Client: A loop phenylalanine stands out among the methionines and lysines of this site on a bacterial TfoX N-terminal domain-containing protein. What does a nanobody need to bind there?

The target is: MPINEKLNDRVREALAELPHVEEKYMFGGVCYMVNDKMCVGVVGDQLMCRVGEENLEAVQERPGCEQMQMNGRPMKAYVLVSEQGMLTNSDFHFWIDTCLAFNPHAKAAAKRKAK

The starting nanobody is: EVQLVESGGGLVQPGGSLTLSCAASGFTFSSYGMAWYRQAPGKKRELVAGIDVGGIAQYMDSVKGRFTISRDNAKNSVYLQMNSLRAEDTAVYYCARNRDPDAPFFFEIDSWGQGTLVTVSS

Structure prediction before any mutation:
Amino acid sequence: MPINEKLNDRVREALAELPHVEEKYMFGGVCYMVNDKMCVGVVGDQLMCRVGEENLEAVQERPGCEQMQMNGRPMKAYVLVSEQGMLTNSDFHFWIDTCLAFNPHAKAAAKRKAK
Amino acid sequence: EVQLVESGGGLVQPGGSLTLSCAASGFTFSSYGMAWYRQAPGKKRELVAGIDVGGIAQYMDSVKGRFTISRDNAKNSVYLQMNSLRAEDTAVYYCARNRDPDAPFFFEIDSWGQGTLVTVSS
Repeated sequence: MPINEKLNDRVREALAELPHVEEKYMFGGVCYMVNDKMCVGVVGDQLMCRVGEENLEAVQERPGCEQMQMNGRPMKAYVLVSEQGMLTNSDFHFWIDTCLAFNPHAKAAAKRKAK
Repeated sequence: EVQLVESGGGLVQPGGSLTLSCAASGFTFSSYGMAWYRQAPGKKRELVAGIDVGGIAQYMDSVKGRFTISRDNAKNSVYLQMNSLRAEDTAVYYCARNRDPDAPFFFEIDSWGQGTLVTVSS
């Protein structure tokens, strides 16, 4: 399924002023890495949000929010948010802000030195 | 200490095949997702394929149907079978360990191999 380019543009714009943001293509979507850590992405028409295991229960009752599953396994720290969860700009930015608030606490991927 | 050692690269004609191997050591191999990345000259390193702890594979669209990732937990090894090779598949191929076995994709890599060169040319 092709990604929603309008939604992707909204995410890119929301992160535009941040340093150290990298877009990475993934299977059926795009992932935004913030400070080398997965933060938020777009999968089809949905926003993929890394909210953290502790926040999952708090947010999963919001409209349009479902715990993300991969191959039938629930992902402990991730939710998918549909259009119903982003009806207003305030709703959209709630999810962006939630992802950014968790991002400093996420584990970073290991890096190899460039030399 | 974690080590990933790739082998099997070489020169191959368009339409040909190669099998890449990655021997892993220094960690509990069966507890980690594994991936293959590649880096063509002048380009960013990009994901090619990943395989989770349960053996479920995912592929980037550019290689789907031509490449097959597999793992053998008894041999601590991951493989990439590459068929129907094209000039654009020319790259250094890297074995990679995914940091979190429950991460949805293979972008949070915590260990890399040294790479093995694949050249597709007539």

Consultant: That residue is the target's Phe27, numbering sequentially along each chain, with no antibody scheme for the nanobody. Every structure and binding effect here comes from computational prediction, not from laboratory measurement. Each variant is compared with the reference, the best design so far. Initially that is the starting nanobody, which has no reliably predicted position on the target.

Client: Is N98D+R99L, in the binder's CDR3 loop, likely to harm binding?

Consultant: No, it is predicted to be neutral. The pair adds a negative charge and removes a positive one, but neither design is placed reliably enough to read contacts.

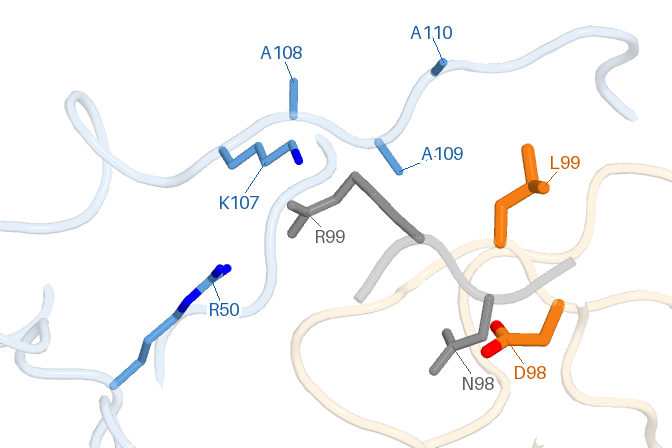
N98D+R99L is shown with target Arg50 and Lys107 to Ala110, with old side chains gray, new ones orange and target residues blue. Here and below, any dashes link polar atoms that lie close in one sampled model; the text goes by what most predictions agree on, which may be fewer bonds.

Client: Suppose R99F is introduced alone. What happens?

Consultant: Probably little change in predicted binding. An aromatic ring replaces the charged side chain, the placement remains uncertain, and the reference stays.

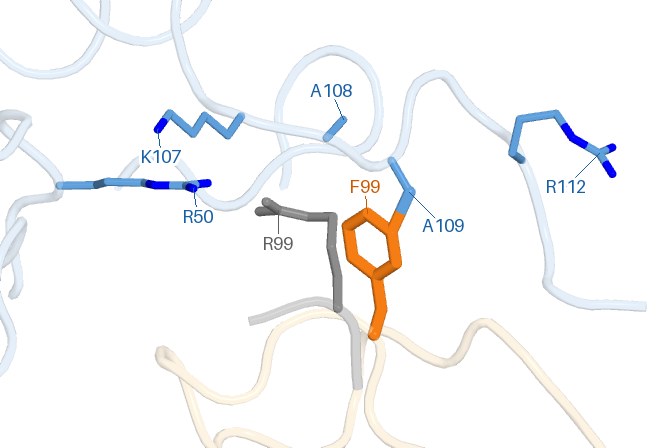
R99F is shown with target Arg50, Lys107, Ala108, Ala109 and Arg112.

Client: Is R99L+F107G, both in CDR3, a gain-of-affinity pair?

Consultant: No, it reduces predicted affinity. Glycine removes a large hydrophobic group and loosens the backbone, which may matter, but there are no dependable contacts and neither edit is isolated.

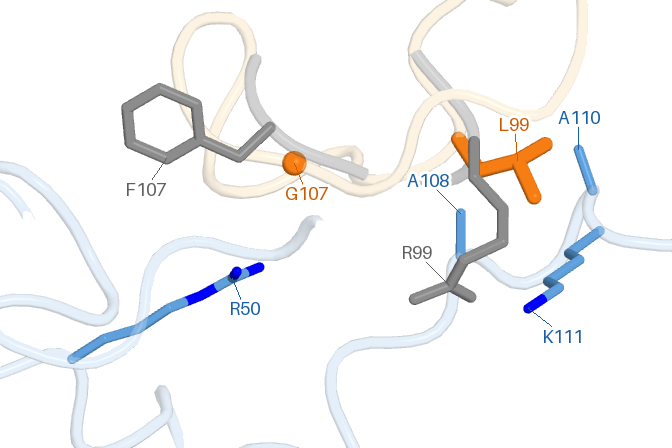
R99L+F107G is shown with target Arg50, Ala108, Ala110 and Lys111, the old binder overlaid on the new pose.

Client: Should I expect F107D to leave binding intact, or change it?

Consultant: Expect a change for the worse. Neither design settles on the target, so I can only infer that binder position 107 prefers a hydrophobic group to a charge.

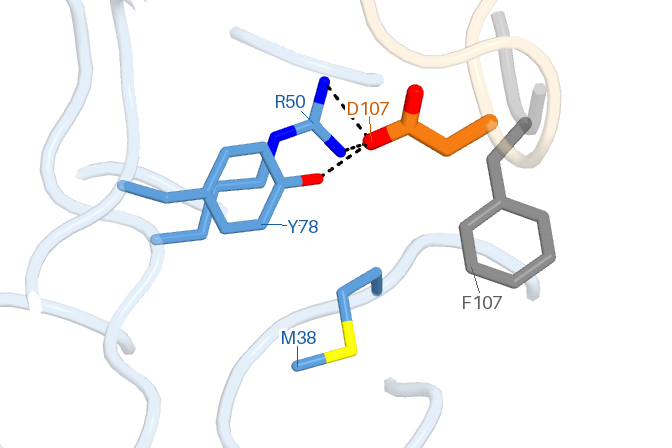
F107D is shown with target Met38, Arg50 and Tyr78, the old binder overlaid on the new pose.

Client: Is F105I, also in CDR3, likely to be harmful?

Consultant: No, the prediction is neutral. Exchanging the ring for a branched hydrophobic side chain leaves the binding geometry unresolved.

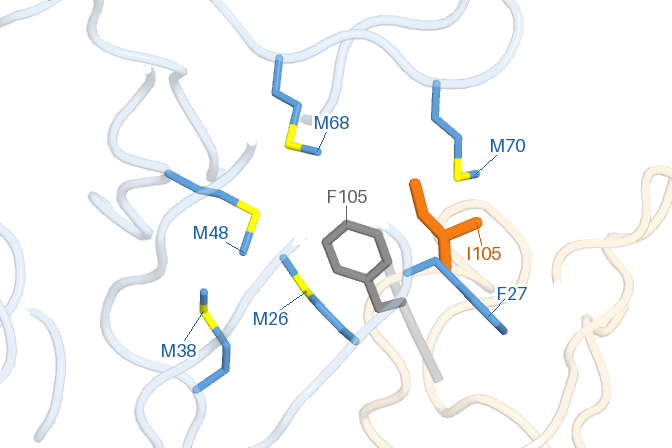
F105I is shown with target Met26, Phe27, Met38, Met48, Met68 and Met70.

Client: Suppose Y59W goes into CDR2. What happens?

Consultant: Predicted binding hardly changes. The larger ring brings no clearer placement, and the starting design remains the reference.

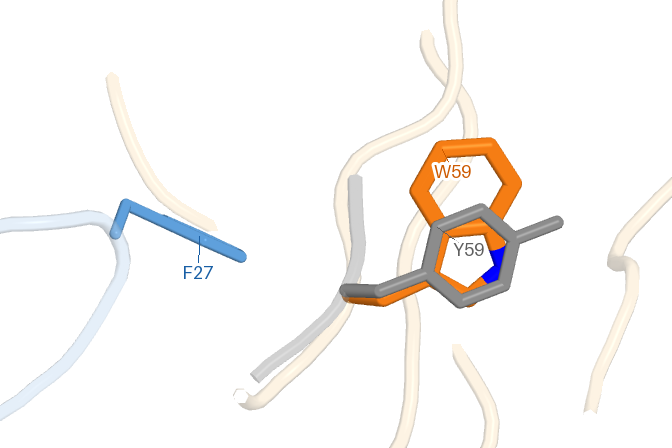
Y59W is shown with target Phe27.

Client: Does F105P+F107V gain affinity?

Consultant: Yes, predicted affinity improves, and this variant becomes the reference. The binder now takes a definite position. Its Pro105 rests against target Met70, while its Val107 nestles among target Met26, Cys31 and Met33 and makes a backbone hydrogen bond to target Lys24.

Proline may restrain the loop, and valine's compact hydrocarbon plausibly suits these sulfur-containing, nonpolar side chains. The edits arrive together, so neither earns the credit alone.

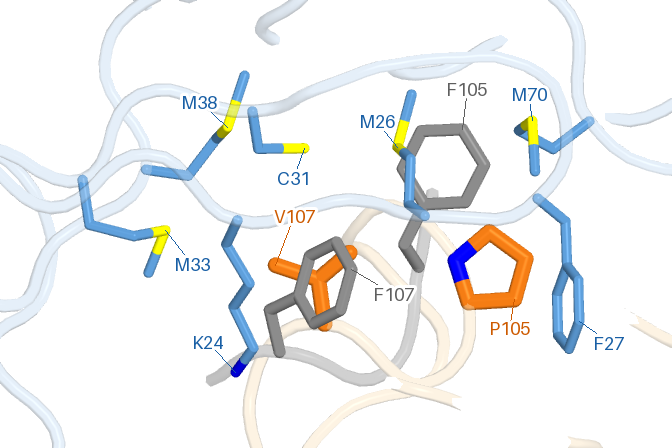
F105P+F107V is shown with target Lys24, Met26, Cys31, Met33 and Met70.

Client: Should I expect E108W, in CDR3, to preserve binding or change it?

Consultant: Expect a large change for the worse. Binder Glu108 lightly contacts target Met33, Lys37, Met38 and Arg50, and with tryptophan the binder loses its defined placement. An acid probably suits those positive neighbors much better than a bulky, neutral ring does.

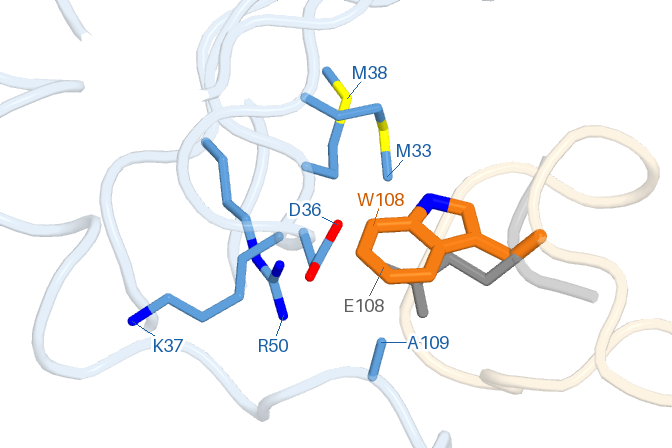
E108W is shown with target Met33, Lys37, Met38 and Arg50.

Client: Is I109W, next along the loop, likely to hurt?

Consultant: Yes, it is predicted to be harmful. Binder Ile109 has no consistent target contact, yet tryptophan makes the whole placement uncertain. Lost side-chain contacts cannot explain that, though the extra bulk might disturb the loop.

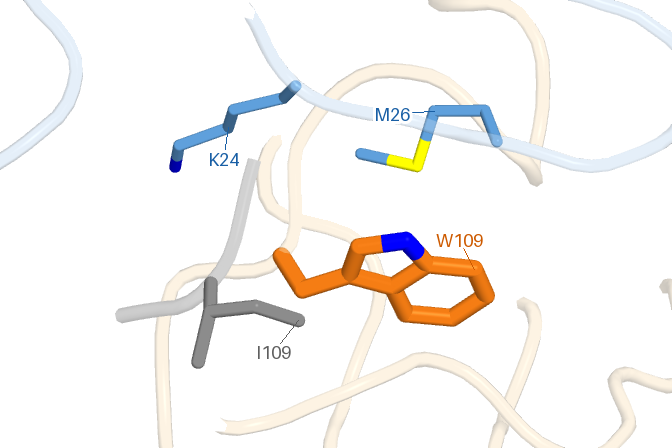
I109W is shown with target Lys24 and Met26.

Client: Suppose the binder takes Y59F. What follows?

Consultant: Little change in predicted binding, although the pose shifts. Tyrosine and phenylalanine both only graze target Phe27, so the hydroxyl seems dispensable. The edit is not kept.

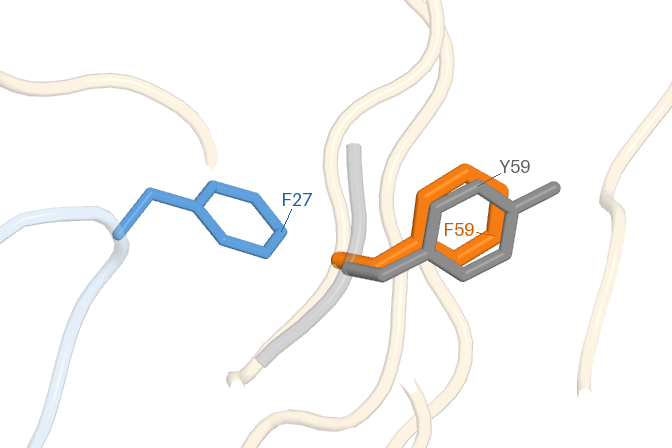
Y59F is shown with target Phe27.

Client: Is Q58G+E108D, spanning CDR2 and CDR3, a gain in affinity?

Consultant: No, predicted affinity falls sharply. In the reference, binder Gln58 lies against target Phe27, and binder Glu108 just reaches the patch around target Lys37 and Arg50. The variant has no trustworthy placement. Glycine removes a packing side chain, and aspartate keeps the charge with less reach, so either or both could be responsible.

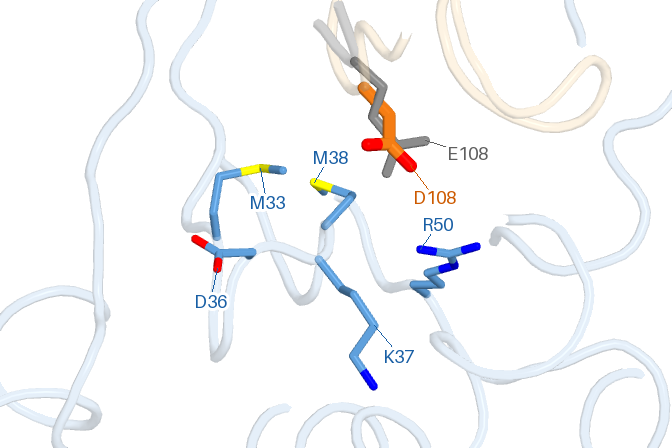
E108D is shown with target Met33, Asp36, Lys37, Met38 and Arg50.

Client: Should I expect P101Q+V107L, in CDR3, to leave binding intact or change it?

Consultant: Expect it to stay intact, with the reference unchanged. Binder Pro101 skims target Arg73, whereas glutamine finds no regular partner. Binder Leu107 keeps the backbone bond to target Lys24 and the contacts with Cys31 and Met33, trading target Met26 for packing against Lys24 and Met38.

Elsewhere, binder Lys44 bonds to the backbone of target Glu23, binder Asp102 gains contacts with target Met75 and Lys76, and binder Tyr37 stops packing against target Lys24. Leucine appears acceptable, at least in this pairing.

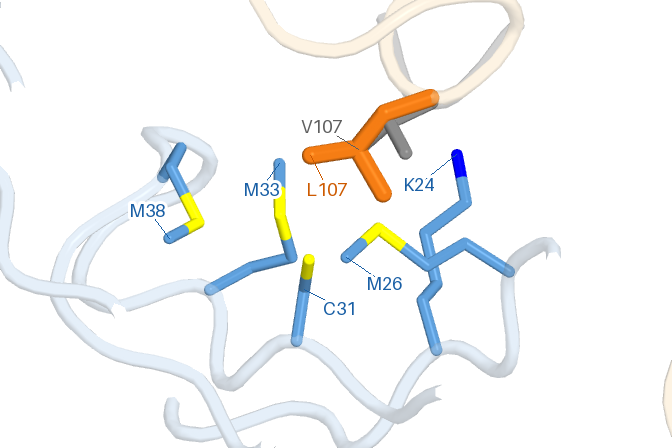
V107L is shown with target Lys24, Met26, Cys31, Met33 and Met38.

Client: Is Y59N likely to damage binding?

Consultant: No, it is computed to be neutral. Asparagine brushes target Phe27 as tyrosine does, suggesting that this binder position needs no ring.

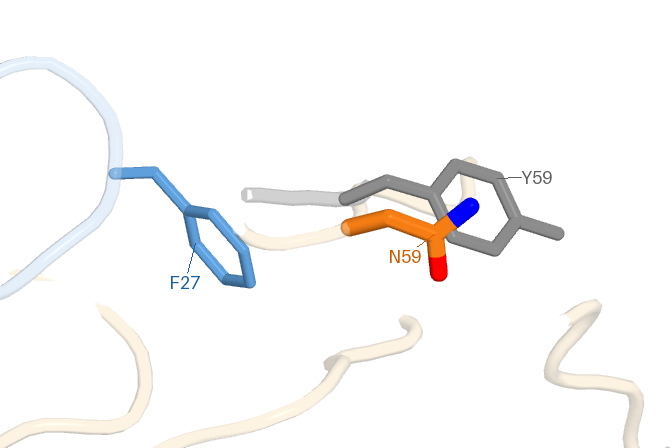
Y59N is shown with target Phe27.

Client: Suppose F106R is introduced into CDR3. What happens?

Consultant: Predicted binding weakens greatly. Binder Phe106 sits against target Phe27, and with arginine no dependable arrangement emerges. Two aromatic rings can shield each other from water, a role that a flexible, charged side chain probably fills poorly here.

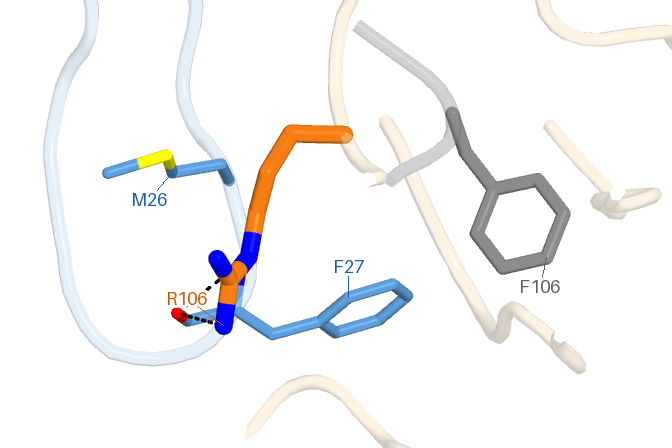
F106R is shown with target Met26 and Phe27.

Client: Does the CDR3 pair D102L+V107T raise affinity?

Consultant: No, it lowers predicted affinity. Binder Asp102 forms a salt bridge with target Arg73, whereas leucine merely skims that residue and target Met75. Binder Thr107 retains target Met26 but loses Cys31, Met33 and the backbone bond to Lys24. Binder Pro104 gains packing with target Met68, while binder Tyr37 loses it with target Lys24.

Threonine resembles valine in shape, so its polarity may be the trouble, but the missing salt bridge could matter too.

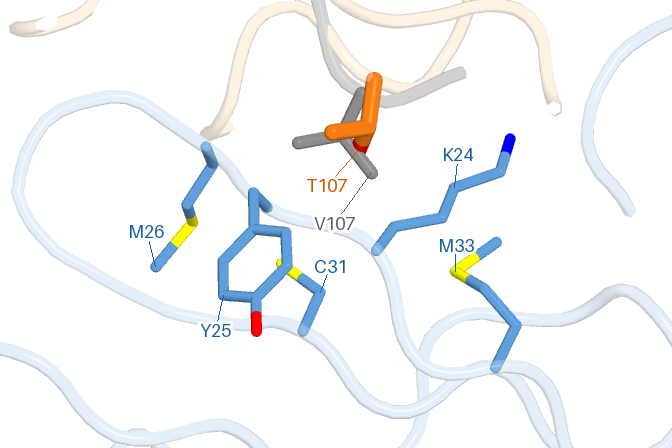
V107T is shown with target Lys24, Tyr25, Met26, Cys31 and Met33.

Client: Should I expect Y59D+S111N to preserve binding or alter it?

Consultant: Expect it to be preserved. Binder position 59 still only grazes target Phe27, and position 111, in CDR3, has no lasting contact with either side chain. Both seem peripheral. The reference still carries just F105P+F107V.

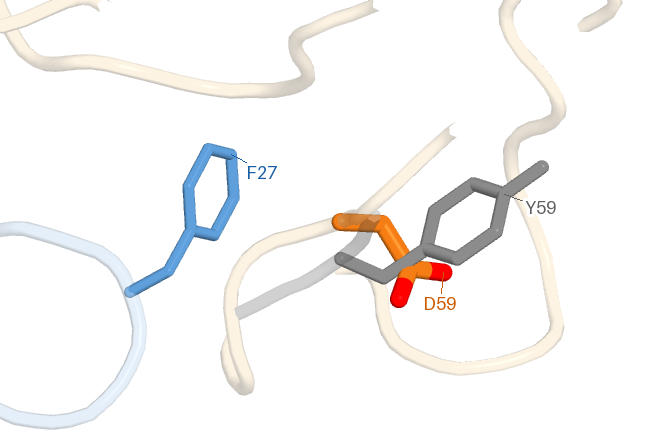
Y59D is shown with target Phe27.

Client: Is A103G, in CDR3, likely to be harmful?

Consultant: No, it is predicted to be beneficial, and it joins the reference. Alanine lightly touches target Met75 and Tyr78, and glycine adds only a faint contact with target Met70.

More changes elsewhere. Binder Ile109 gains a backbone-to-backbone hydrogen bond with target Ala110, and binder Arg45 settles against target Arg112, despite their like charges. Glycine's backbone freedom may let the loop seat itself better.

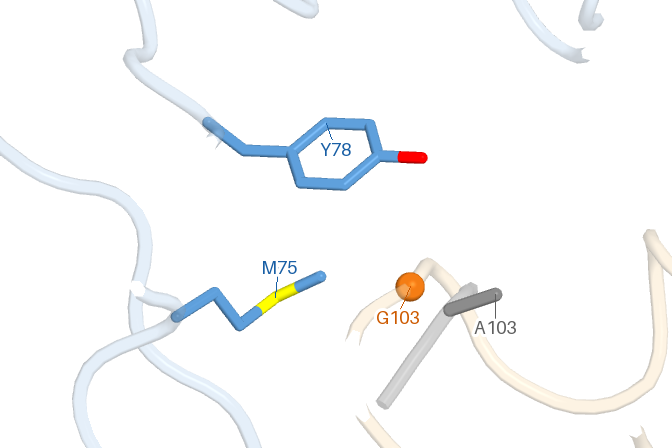
A103G is shown with target Met75 and Tyr78.

Client: Suppose V107F restores the original residue there. What happens?

Consultant: Predicted binding becomes far weaker. Valine's contacts with target Lys24, Met26, Cys31 and Met33 give way to an uncertain placement. This isolates binder position 107 and suggests that hydrophobicity alone is insufficient: the ring is probably too large or rigid for a space that accepts valine or leucine.

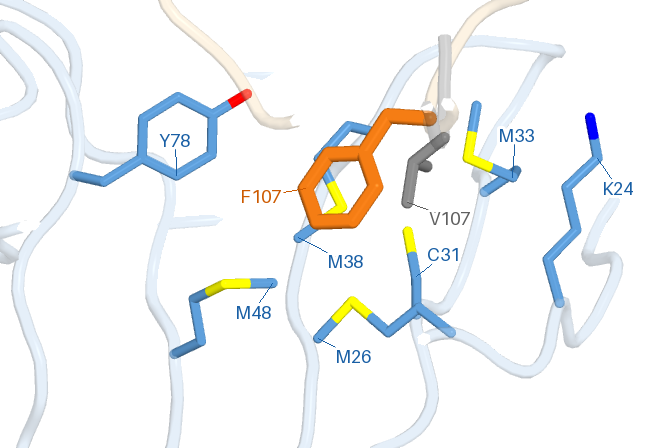
V107F is shown with target Lys24, Met26, Cys31, Met33 and Met38.

Client: Is R99F a gain-of-affinity edit on this reference?

Consultant: Yes, predicted affinity improves, and the edit is kept. Binder Arg99 lies against target Lys107 and bonds to the backbone of target Ala108. Phenylalanine gives up that bond but spreads across target Lys107, Ala108 and Ala109, whose nonpolar portions plausibly suit a ring.

Binder Arg45 also loses contact with target Arg112, perhaps easing repulsion, and binder Glu108 loses packing with target Ala109. The same edit is neutral in the starting design, so its benefit probably depends on an already seated loop.

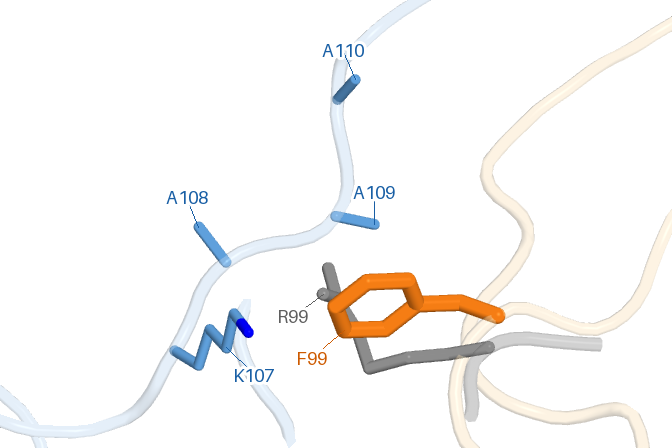
R99F is shown with target Lys107, Ala108, Ala109 and Ala110.

Client: Which design comes out best overall?

Consultant: The one carrying R99F+A103G+F105P+F107V. It is predicted to bind far better than the start, with a confidently modelled interface.

Its sequence is: EVQLVESGGGLVQPGGSLTLSCAASGFTFSSYGMAWYRQAPGKKRELVAGIDVGGIAQYMDSVKGRFTISRDNAKNSVYLQMNSLRAEDTAVYYCARNFDPDGPPFVEIDSWGQGTLVTVSS

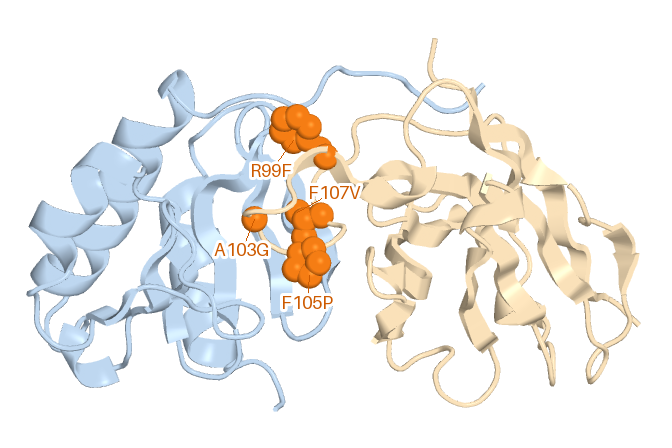
The whole final complex is shown with the target pale blue, the binder pale orange and side chains that differ from the start as orange spheres.

Client: What does this target want from a binder?

Consultant: The predictions favor a largely hydrophobic CDR3 fitted to the target's methionine-rich surface. Binder position 107 does best with a modest aliphatic side chain, such as valine against target Met26, Cys31 and Met33. Binder Phe106 supplies a ring for target Phe27, which binder Leu47, Gln58 and Met60 also surround. Glutamate is favored at binder position 108, where in the final model it forms a salt bridge with target Arg50 and bonds to the backbone of target Met38.

Loop shape seems to matter too. Glycine is favored at binder position 103, ahead of Pro104, which meets target Met38, Met48 and Tyr78. Binder Pro105 covers target Met70, though its separate contribution is unknown. With that loop in place, phenylalanine is favored at binder position 99, along target Lys107 to Ala109.

The predictions argue against phenylalanine or aspartate at binder position 107, arginine at 106, and tryptophan at 108 or 109. Glycine or threonine at 107, aspartate at 108, and removing Gln58 or Asp102 are suspect, but only from paired edits. Binder position 59 tolerates varied chemistry without any predicted gain.